Mutations in a minibinder against archaeal dihydroneopterin aldolase

Target, dihydroneopterin aldolase: MEFSKGELNNREKVAFELGIKLGAIFHQFIGTPVSEKTKDSLENSIEESIKNQPYVEDVEIKIDLEEEEEYTSLSPQEIDSRVIIEVEDKRGIGRLKYTDNYPLMWIDRIKEKNNS

Starting binder: GSEERKEVLRRLAEQAFEFGRKLIEEADSDEERERRARYYEGFGNAIRAMLEEAGDDEDAMFRIALRVGAFLEYFSSSSDDKRFYREILQ

Structure prediction before any mutation:
């Protein structure tokens, strides 16, 4: 049996895809110019970008700026992300939030798909 | 089995480390290089620790899968990098 032909089970595939999506949020948007006036638009842009990727059921982004200045660069401390992924019979909810000096990603839960 | 899936995750993580090192070296500024290095170091260390401590624990396996996916995405910003992990995921 070749290990190169092994594949993750569906729970692991959900977790892997959550990692990709949460990583994409971090990779694409940290450092983006933002202000209190534009943060809602940026939240919507991030949500749309990730929702168009495979397996994504839903995305919720919340930006909470540390400064009230007119303009700043989005920092890891200011974004909280929630992504829902469905792969086959599994559904998972993942989070991205800055914790312990790095962007922490974790899985709230993985469960059977409810409406299948 | 679980050993086959663990080996898939190990191979993905090892390739992500190679891509991450290359992207750190290619950063356009010292600020960006340090940001990439810090992100890489944090995720890389966590993945290595999880792989060393994981046995047949199914909960450990999907937590490692999460980290590997994020790491691959963060450091696979070129089309060549993205083609690589797509080939592994087939």
């Amino acid at each position: 049996m070749e290990f190169s032909k092994g594949e993750l089970n569906n729970r692991e595939k959900v977790a892997f895809e959550l990692g990709i999506k949460l990583g994409a949020i971090f990779h694409q948007f940290i450092g983006t110019p933002v202000s209190e006036k534009t943060k809602d638009s940026l939240e919507n842009s991030i949500e749309e970008s990730i929702k168009n990727q495979p397996y994504v059921e839903d995305v919720e982004i919340k930006i909470d700026l540390e400064e009230e200045e007119e303009y700043t660069s989005l920092s890891p401390q200011e974004i909280d992300s929630r992504v829902i992924i469905e792969v086959e019979d599994k559904r998972g909810i993942g989070r991205l939030k800055y914790t312990d000096n790095y962007p922490l990603m974790w899985i709230d839960r993985i469960k059977e798909k409810n409406n299948s | 089995g679980s050993e086959e899936r663990k080996e898939v995750l190990r191979r993905l993580a090892e390739q992500a480390f190679e891509f991450g090192r290359k992207l750190i070296e290619e950063a356009d500024s010292d600020e960006e290089r340090e940001r990439r290095a810090r992100y890489y170091e944090g995720f890389g260390n966590a993945i290595r620790a999880m792989l060393e401590e994981a046995g047949d624990d199914e909960d450990a396996m999907f937590r490692i899968a999460l980290r590997v996916g994020a790491f691959l995405e963060y450091f696979s910003s070129s089309s060549d990098d993205k083609r690589f992990y797509r080939e592994i995921l087939q």

All structures and binding effects below were computed, and experiments might show otherwise.

1. L12M, Y39K and Y74F changed binder Leu12, which touched target Phe16; Tyr39, which touched target Phe26 and Pro103; and Tyr74, which touched target Phe26 and His27. The mutations seemed to leave predicted affinity about intact, and the starting design remained the current lead. In a shifted pose, Met12 kept its partner, Phe74 kept only His27 and Lys39 had none, suggesting that the lost contacts were dispensable.

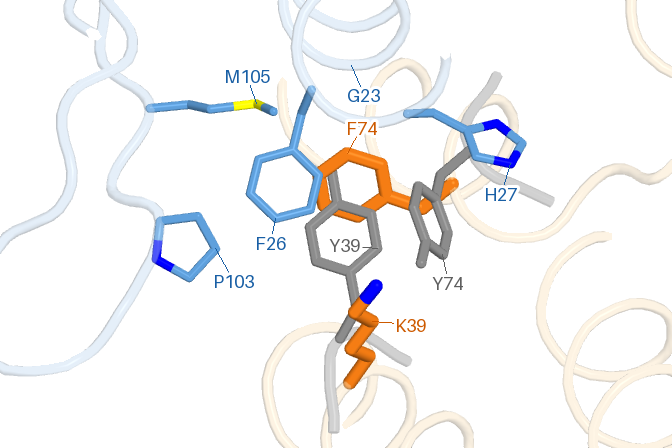
Y74F and Y39K near target Phe26, His27 and Pro103, with old side chains gray, new ones orange and target residues blue. In every panel, a dashed line is a polar contact in that particular model; the text goes by what most predictions agree on, which may be fewer bonds.

2. E4Y, R5H and G69W replaced Glu4, which had no steady partner; Arg5, which touched target Leu8 and Asn9 and formed a salt bridge with Glu12; and Gly69, which grazed target Phe16, Gly19 and Ile20. Predicted affinity was greatly reduced. The variant could not be placed reliably, perhaps because the salt bridge was lost or tryptophan lacked room.

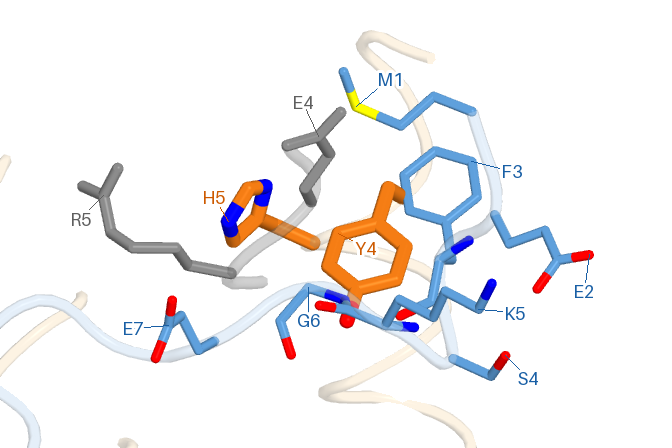
R5H and E4Y, overlaid on the current lead's pose, beside target Met1 through Glu7.

3. A65R, L66V and A70R altered the binder's third helix. Ala65 had touched target Glu12, Ala15 and Phe16; Leu66, target Ala15, Leu18, Gly19, Trp106 and Ile107; and Ala70, target Gly19 and Met105. Modelled binding was much weaker. No dependable pose emerged, and two long, charged arginines probably suited this largely nonpolar surface poorly.

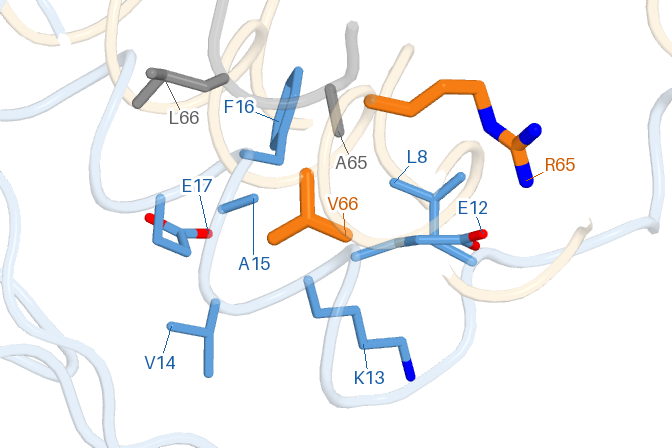
L66V and A65R, overlaid on the current lead's pose, near target Glu12, Ala15 and Phe16.

4. Of the residues changed by E7I, R11A and L72F, only Leu72 had a steady contact, with target Phe16. The mutations appeared to diminish predicted affinity. The pose became uncertain, possibly because a rigid ring fitted against Phe16 less well than leucine.

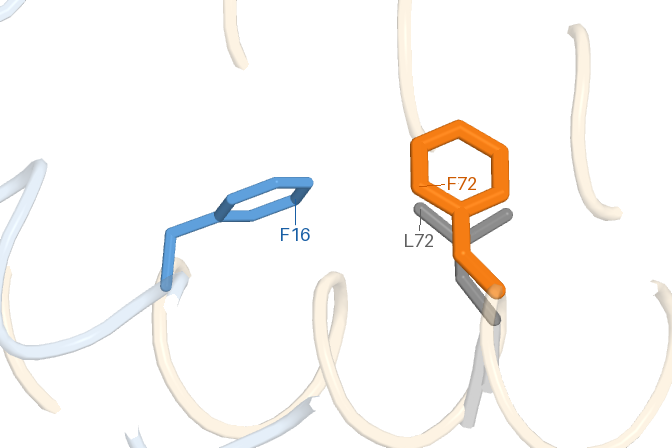
L72F beside target Phe16.

5. V8N, R11F and E73I replaced Val8, which lay against target Gly6 and Leu8; binder Arg11, which had no steady partner; and Glu73, which lay against target Ile20, Gly23 and Ala24. Computed affinity fell sharply. No reliable complex was obtained, leaving the cause unclear, though polar asparagine may have weakened a nonpolar contact.

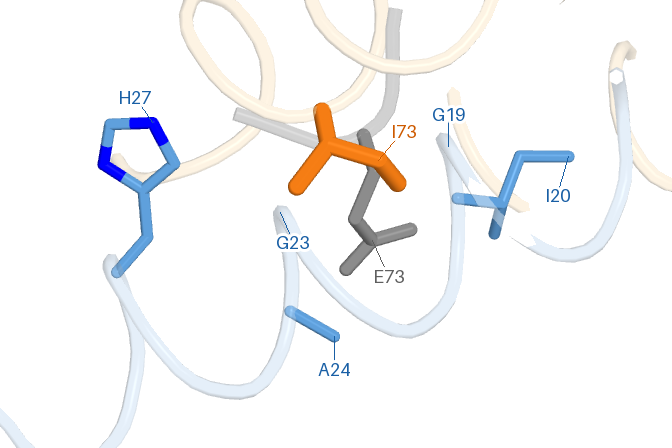
E73I near target Ile20, Gly23 and Ala24.

6. E4I, R5Y and F43V removed binder Arg5, the salt-bridge partner of target Glu12, and two residues without steady contacts. Binding was predicted to be far weaker. The pose was unresolved, as in variant 2, hinting that Arg5 mattered, although shrinking Phe43 could also have disturbed the binder's fold.

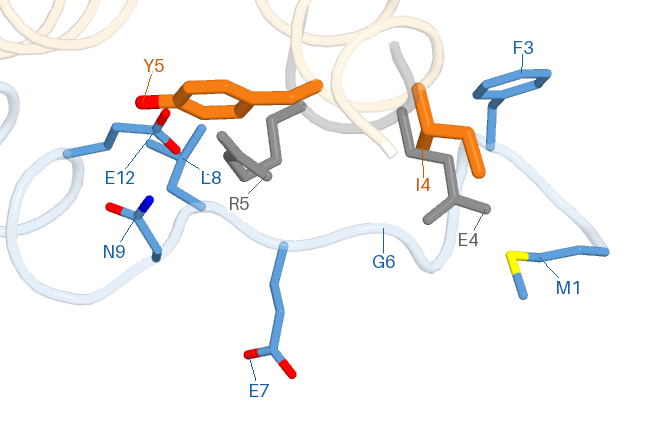
R5Y and E4I, overlaid on the current lead's pose, near target Leu8, Asn9 and Glu12.

7. Y39S, E58D and L66K changed Tyr39, which touched target Phe26 and Pro103; Glu58, which sat near the like-charged target Glu12; and Leu66, which met the nonpolar patch around target Leu18 and Ile107. The mutations seemed to diminish modelled affinity severely. No trustworthy pose resulted, and burying lysine's charge in that patch was a likely cost.

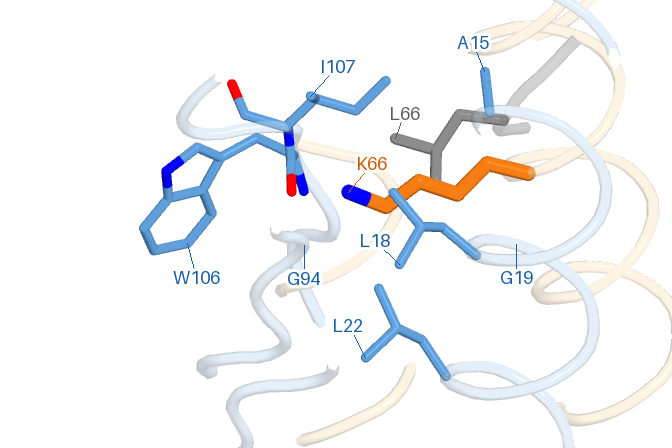
L66K, overlaid on the current lead's pose, near target Leu18, Trp106 and Ile107.

8. E73V, Y74L and K82R replaced Glu73, against target Ile20, Gly23 and Ala24; Tyr74, against target Phe26 and His27; and Lys82, which had no steady partner. Predicted affinity improved, and this variant became the current lead. Val73 kept the same neighbors, Leu74 only grazed target Gly23, Phe26 and His27, and Arg82 stayed unengaged. The pose shifted, bringing binder Leu72 onto target Phe3 and taking binder Leu89 off target Phe16. Valine plausibly suited its nonpolar site better than glutamate, in which case the similar isoleucine of variant 5 was either too large or outweighed by its companion mutations.

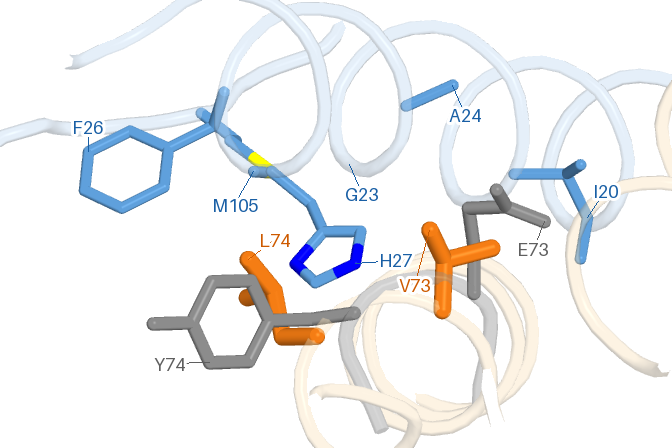
E73V and Y74L near target Ile20, Gly23, Ala24, Phe26 and His27.

9. A65L, L66F and L72F enlarged Ala65, which touched target Glu12, Ala15 and Phe16; Leu66, now on target Leu18 and Ile107; and Leu72, on target Phe3 and Phe16. Computed binding was much weaker. The binder had no well-defined placement, suggesting that at least one larger side chain crowded the interface.

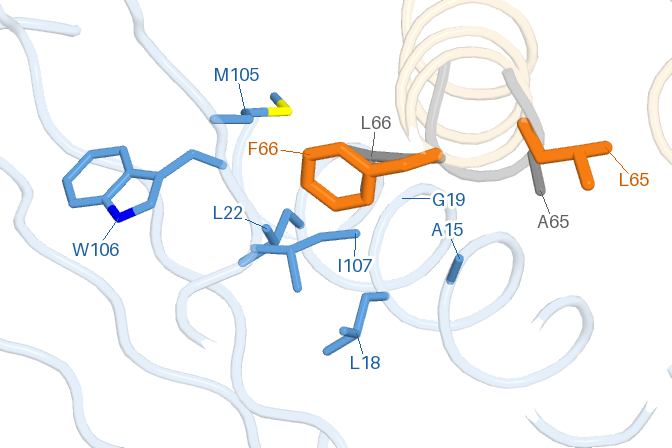
L66F and A65L near target Ala15, Leu18 and Ile107.

10. L66V, Y85V and L89E changed Leu66, on target Leu18 and Ile107; Tyr85, now on target His27; and Leu89, which lacked a steady partner. The mutations appeared to lower predicted affinity greatly. The pose was uncertain, as after each earlier replacement of Leu66, and valine may have been too short to fill its site.

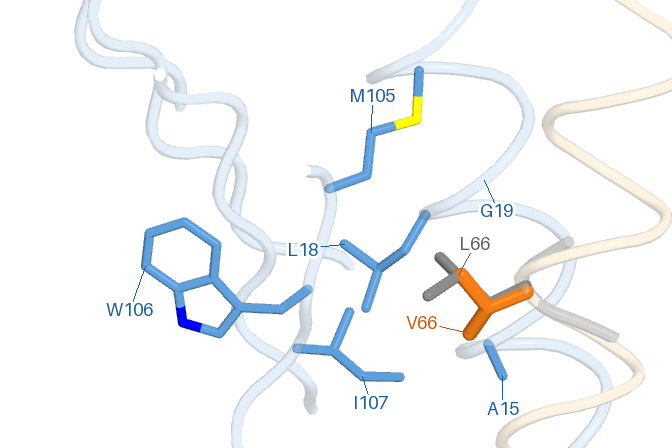
L66V near target Leu18, Trp106 and Ile107.

11. Q15N, I88W and L89M replaced Gln15, which rested on target Phe3, and two unengaged residues in the binder's fourth helix. Modelled affinity was strongly reduced. In a shifted pose, Met89 reached target Phe16, Asn15 and Trp88 had no steady partners, and binder Leu72 left target Phe3. Losing Phe3 may have outweighed the gain.

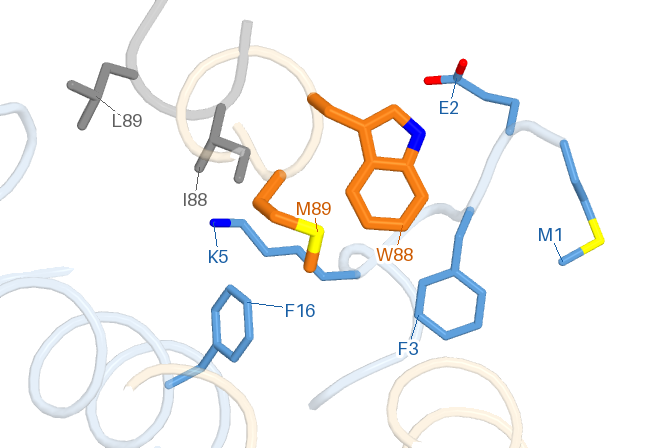
L89M and I88W near target Phe3 and Phe16, with the current lead overlaid on the variant's pose.

12. G69V, A70L and E87K changed Gly69, which grazed target Phe16, Gly19 and Ile20; Ala70, which touched target Gly19 and Met105; and the unengaged Glu87. Binding was expected to be far weaker. No reliable pose was found, probably because the helices approached too closely at target Gly19 to admit bulkier side chains.

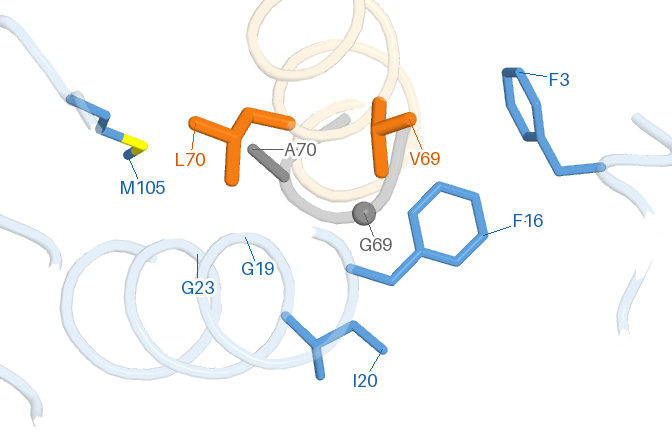
A70L and G69V near target Phe16, Gly19, Ile20 and Met105.

13. L12V, Q15M and F84W replaced Leu12, on target Phe3 and Phe16; Gln15, on target Phe3; and Phe84, which had no steady contact. The mutations seemed to cut computed affinity sharply. The complex was poorly defined, possibly reflecting looser packing of the binder's first helix against those two target rings.

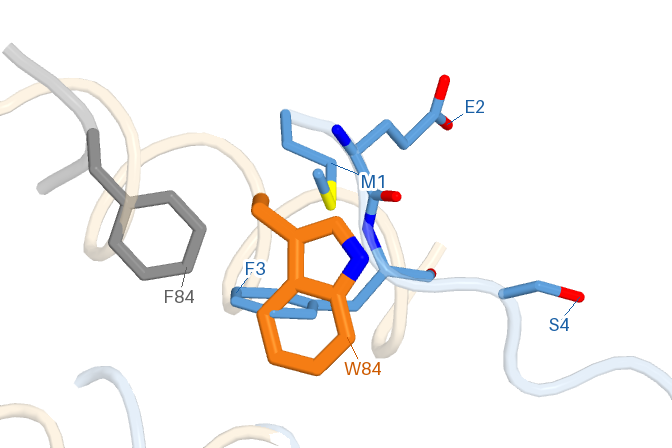
F84W, overlaid on the current lead's pose, beside target Met1 through Ser4.

14. R11M, A70N and L89R changed binder Arg11, now hydrogen-bonded to the backbone of target Ser4; Ala70, on target Gly19 and Met105; and the unengaged Leu89. Predicted affinity was greatly reduced. Met11 lost the hydrogen bond, Asn70 kept alanine's neighbors and Arg89 found no partner. Both the lost bond and a polar amide in a tight site may have contributed.

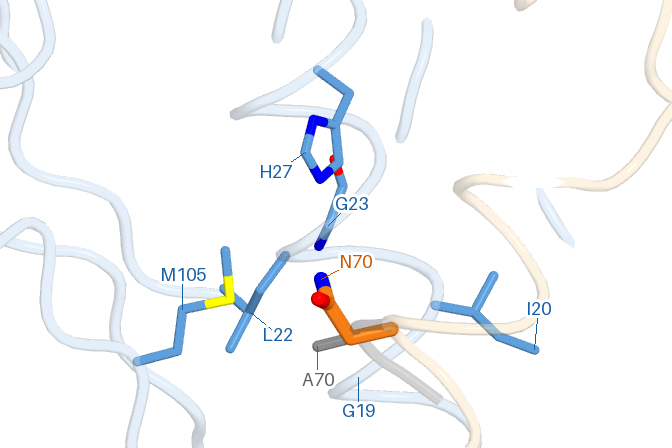
A70N near target Gly19 and Met105.

15. E4D, Q15L and A65S replaced Glu4, now against target Glu7; Gln15, against target Phe3; and Ala65, against target Glu12, Ala15 and Phe16. Modelled binding was weaker. Ser65 kept those neighbors, but Asp4 and Leu15 had none. As the pose shifted, binder Tyr85 and Leu89 gained target Ile20 and Phe16, respectively, while binder Leu72 lost target Phe3. That loss, or serine's hydroxyl in mostly nonpolar surroundings, could explain the decline.

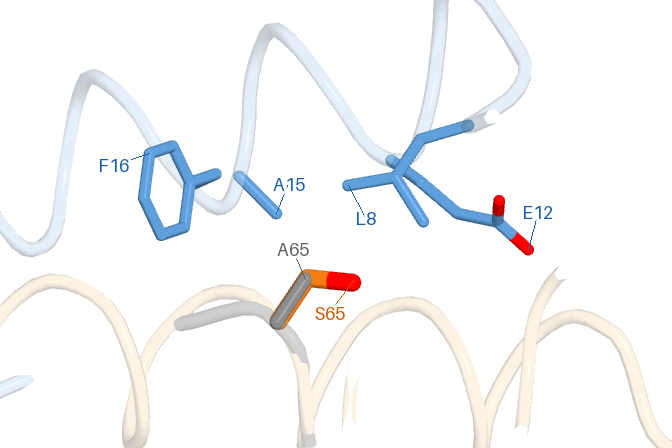
A65S near target Glu12, Ala15 and Phe16.

16. A70E, F84H and I88M changed Ala70, on target Gly19 and Met105, and two residues without steady contacts. The mutations appeared to diminish predicted affinity greatly. Glu70 kept only Met105, and His84 and Met88 remained unengaged. Binder Arg67 gained a hydrogen bond to the backbone of target Met105, and binder Leu74 settled on target His27, but placing a charge at position 70 probably cost more.

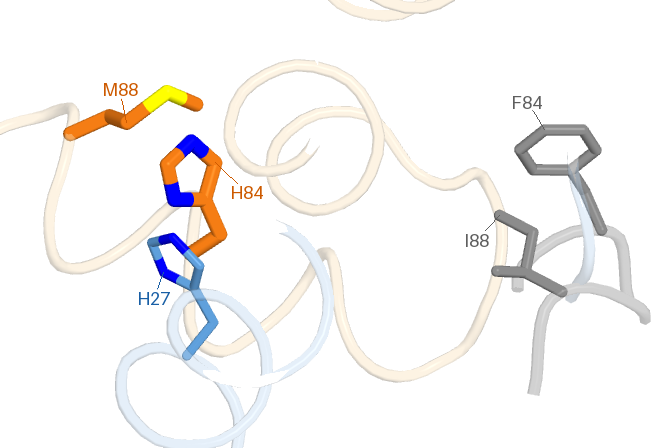
F84H and I88M with target His27, the current lead overlaid on the variant's pose.

17. G42Q, F62L and A65L replaced the unengaged Gly42; Phe62, on target Arg11, Ala15, Ile107 and Ile110; and Ala65, on target Glu12, Ala15 and Phe16. Computed affinity improved, making this variant the current lead. Leu62 touched target Arg11, Glu12 and Ala15, Leu65 touched target Leu8, Glu12 and Phe16, and Gln42 had no partner. In a shifted pose, target Glu7 gained a backbone hydrogen bond from binder Arg5 and a salt bridge with binder Arg11. Binder Leu12 took over from Arg5 and Val8 against target Leu8, and Arg5 lost its packing against target Glu12. Since A65L also occurred in variant 9, the smaller residue at 62 may have made room for it, or that earlier loss came from the added phenylalanines.

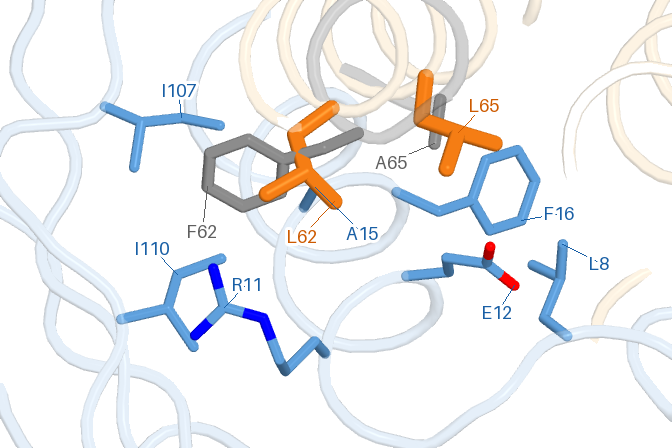
F62L and A65L near target Leu8, Arg11, Glu12, Ala15 and Phe16.

18. V8L, R63Q and F75V changed Val8, now on target Glu7; Arg63, which grazed target Ile107; and the unengaged Phe75. Predicted binding was stronger, and this variant became the current lead. Binder Leu8 kept the Glu7 contact, Val75 had no partner, and Gln63 both rested on Ile107 and hydrogen-bonded to its backbone. Binder Tyr39 and Leu66 gained target Phe26 and Leu22, respectively, and binder Asp59 formed a salt bridge with target Arg11. Binder Leu12 and Leu65 left target Leu8, and binder Leu89 left target Ile20. Glutamine's bond to the target strand plausibly helped, though no variant isolated it.

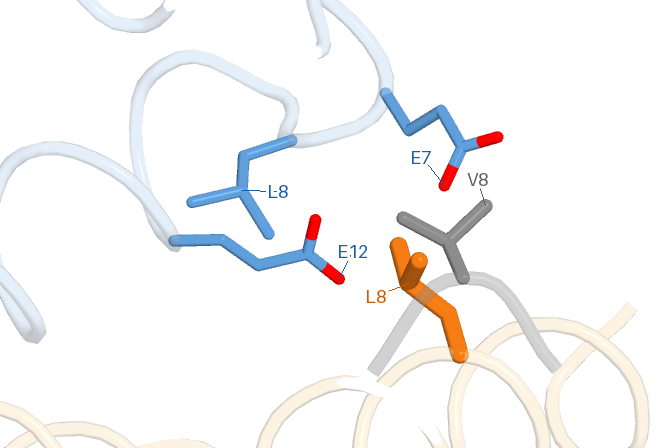
V8L near target Glu7, Leu8 and Glu12.

Variant 18 was the best design, with far stronger predicted binding than the start. It carried V8L, G42Q, F62L, R63Q, A65L, E73V, Y74L, F75V and K82R.

Final binder: GSEERKELLRRLAEQAFEFGRKLIEEADSDEERERRARYYEQFGNAIRAMLEEAGDDEDAMLQILLRVGAFLVLVSSSSDDRRFYREILQ

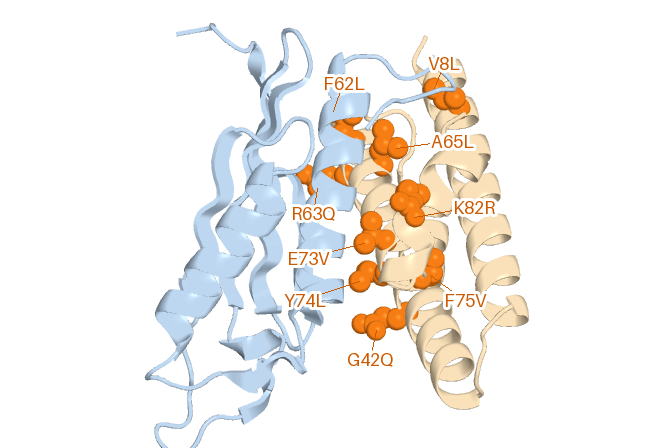
The final complex, with the target pale blue, the binder pale orange and side chains that differ from the start as orange spheres.

The predictions favored a mostly aliphatic third helix laid along the target's helical surface. Binder Leu62 and Leu65 covered target Glu12 and Ala15, Leu66 filled the patch around target Leu18, Leu22, Trp106 and Ile107, Val73 met target Ile20, Gly23 and Ala24, and Leu74 met target Phe26 and His27. Binder leucines 12, 65, 72 and 89 surrounded target Phe16. Polar contacts bordered this core: binder Arg5 and Arg11 paired with target Glu12 and Glu7, binder Glu58 and Asp59 with target Arg11, and binder Gln63 and Arg67 with the target backbone at Ile107 and Met105.

Because mutations always came in groups, preferences at single positions remained inferences. Within that limit, the predictions favored keeping binder Arg5, Leu66 and Leu72, leaving Gly69 and Ala70 small, and avoiding polar or charged side chains at positions 65, 66 and 70.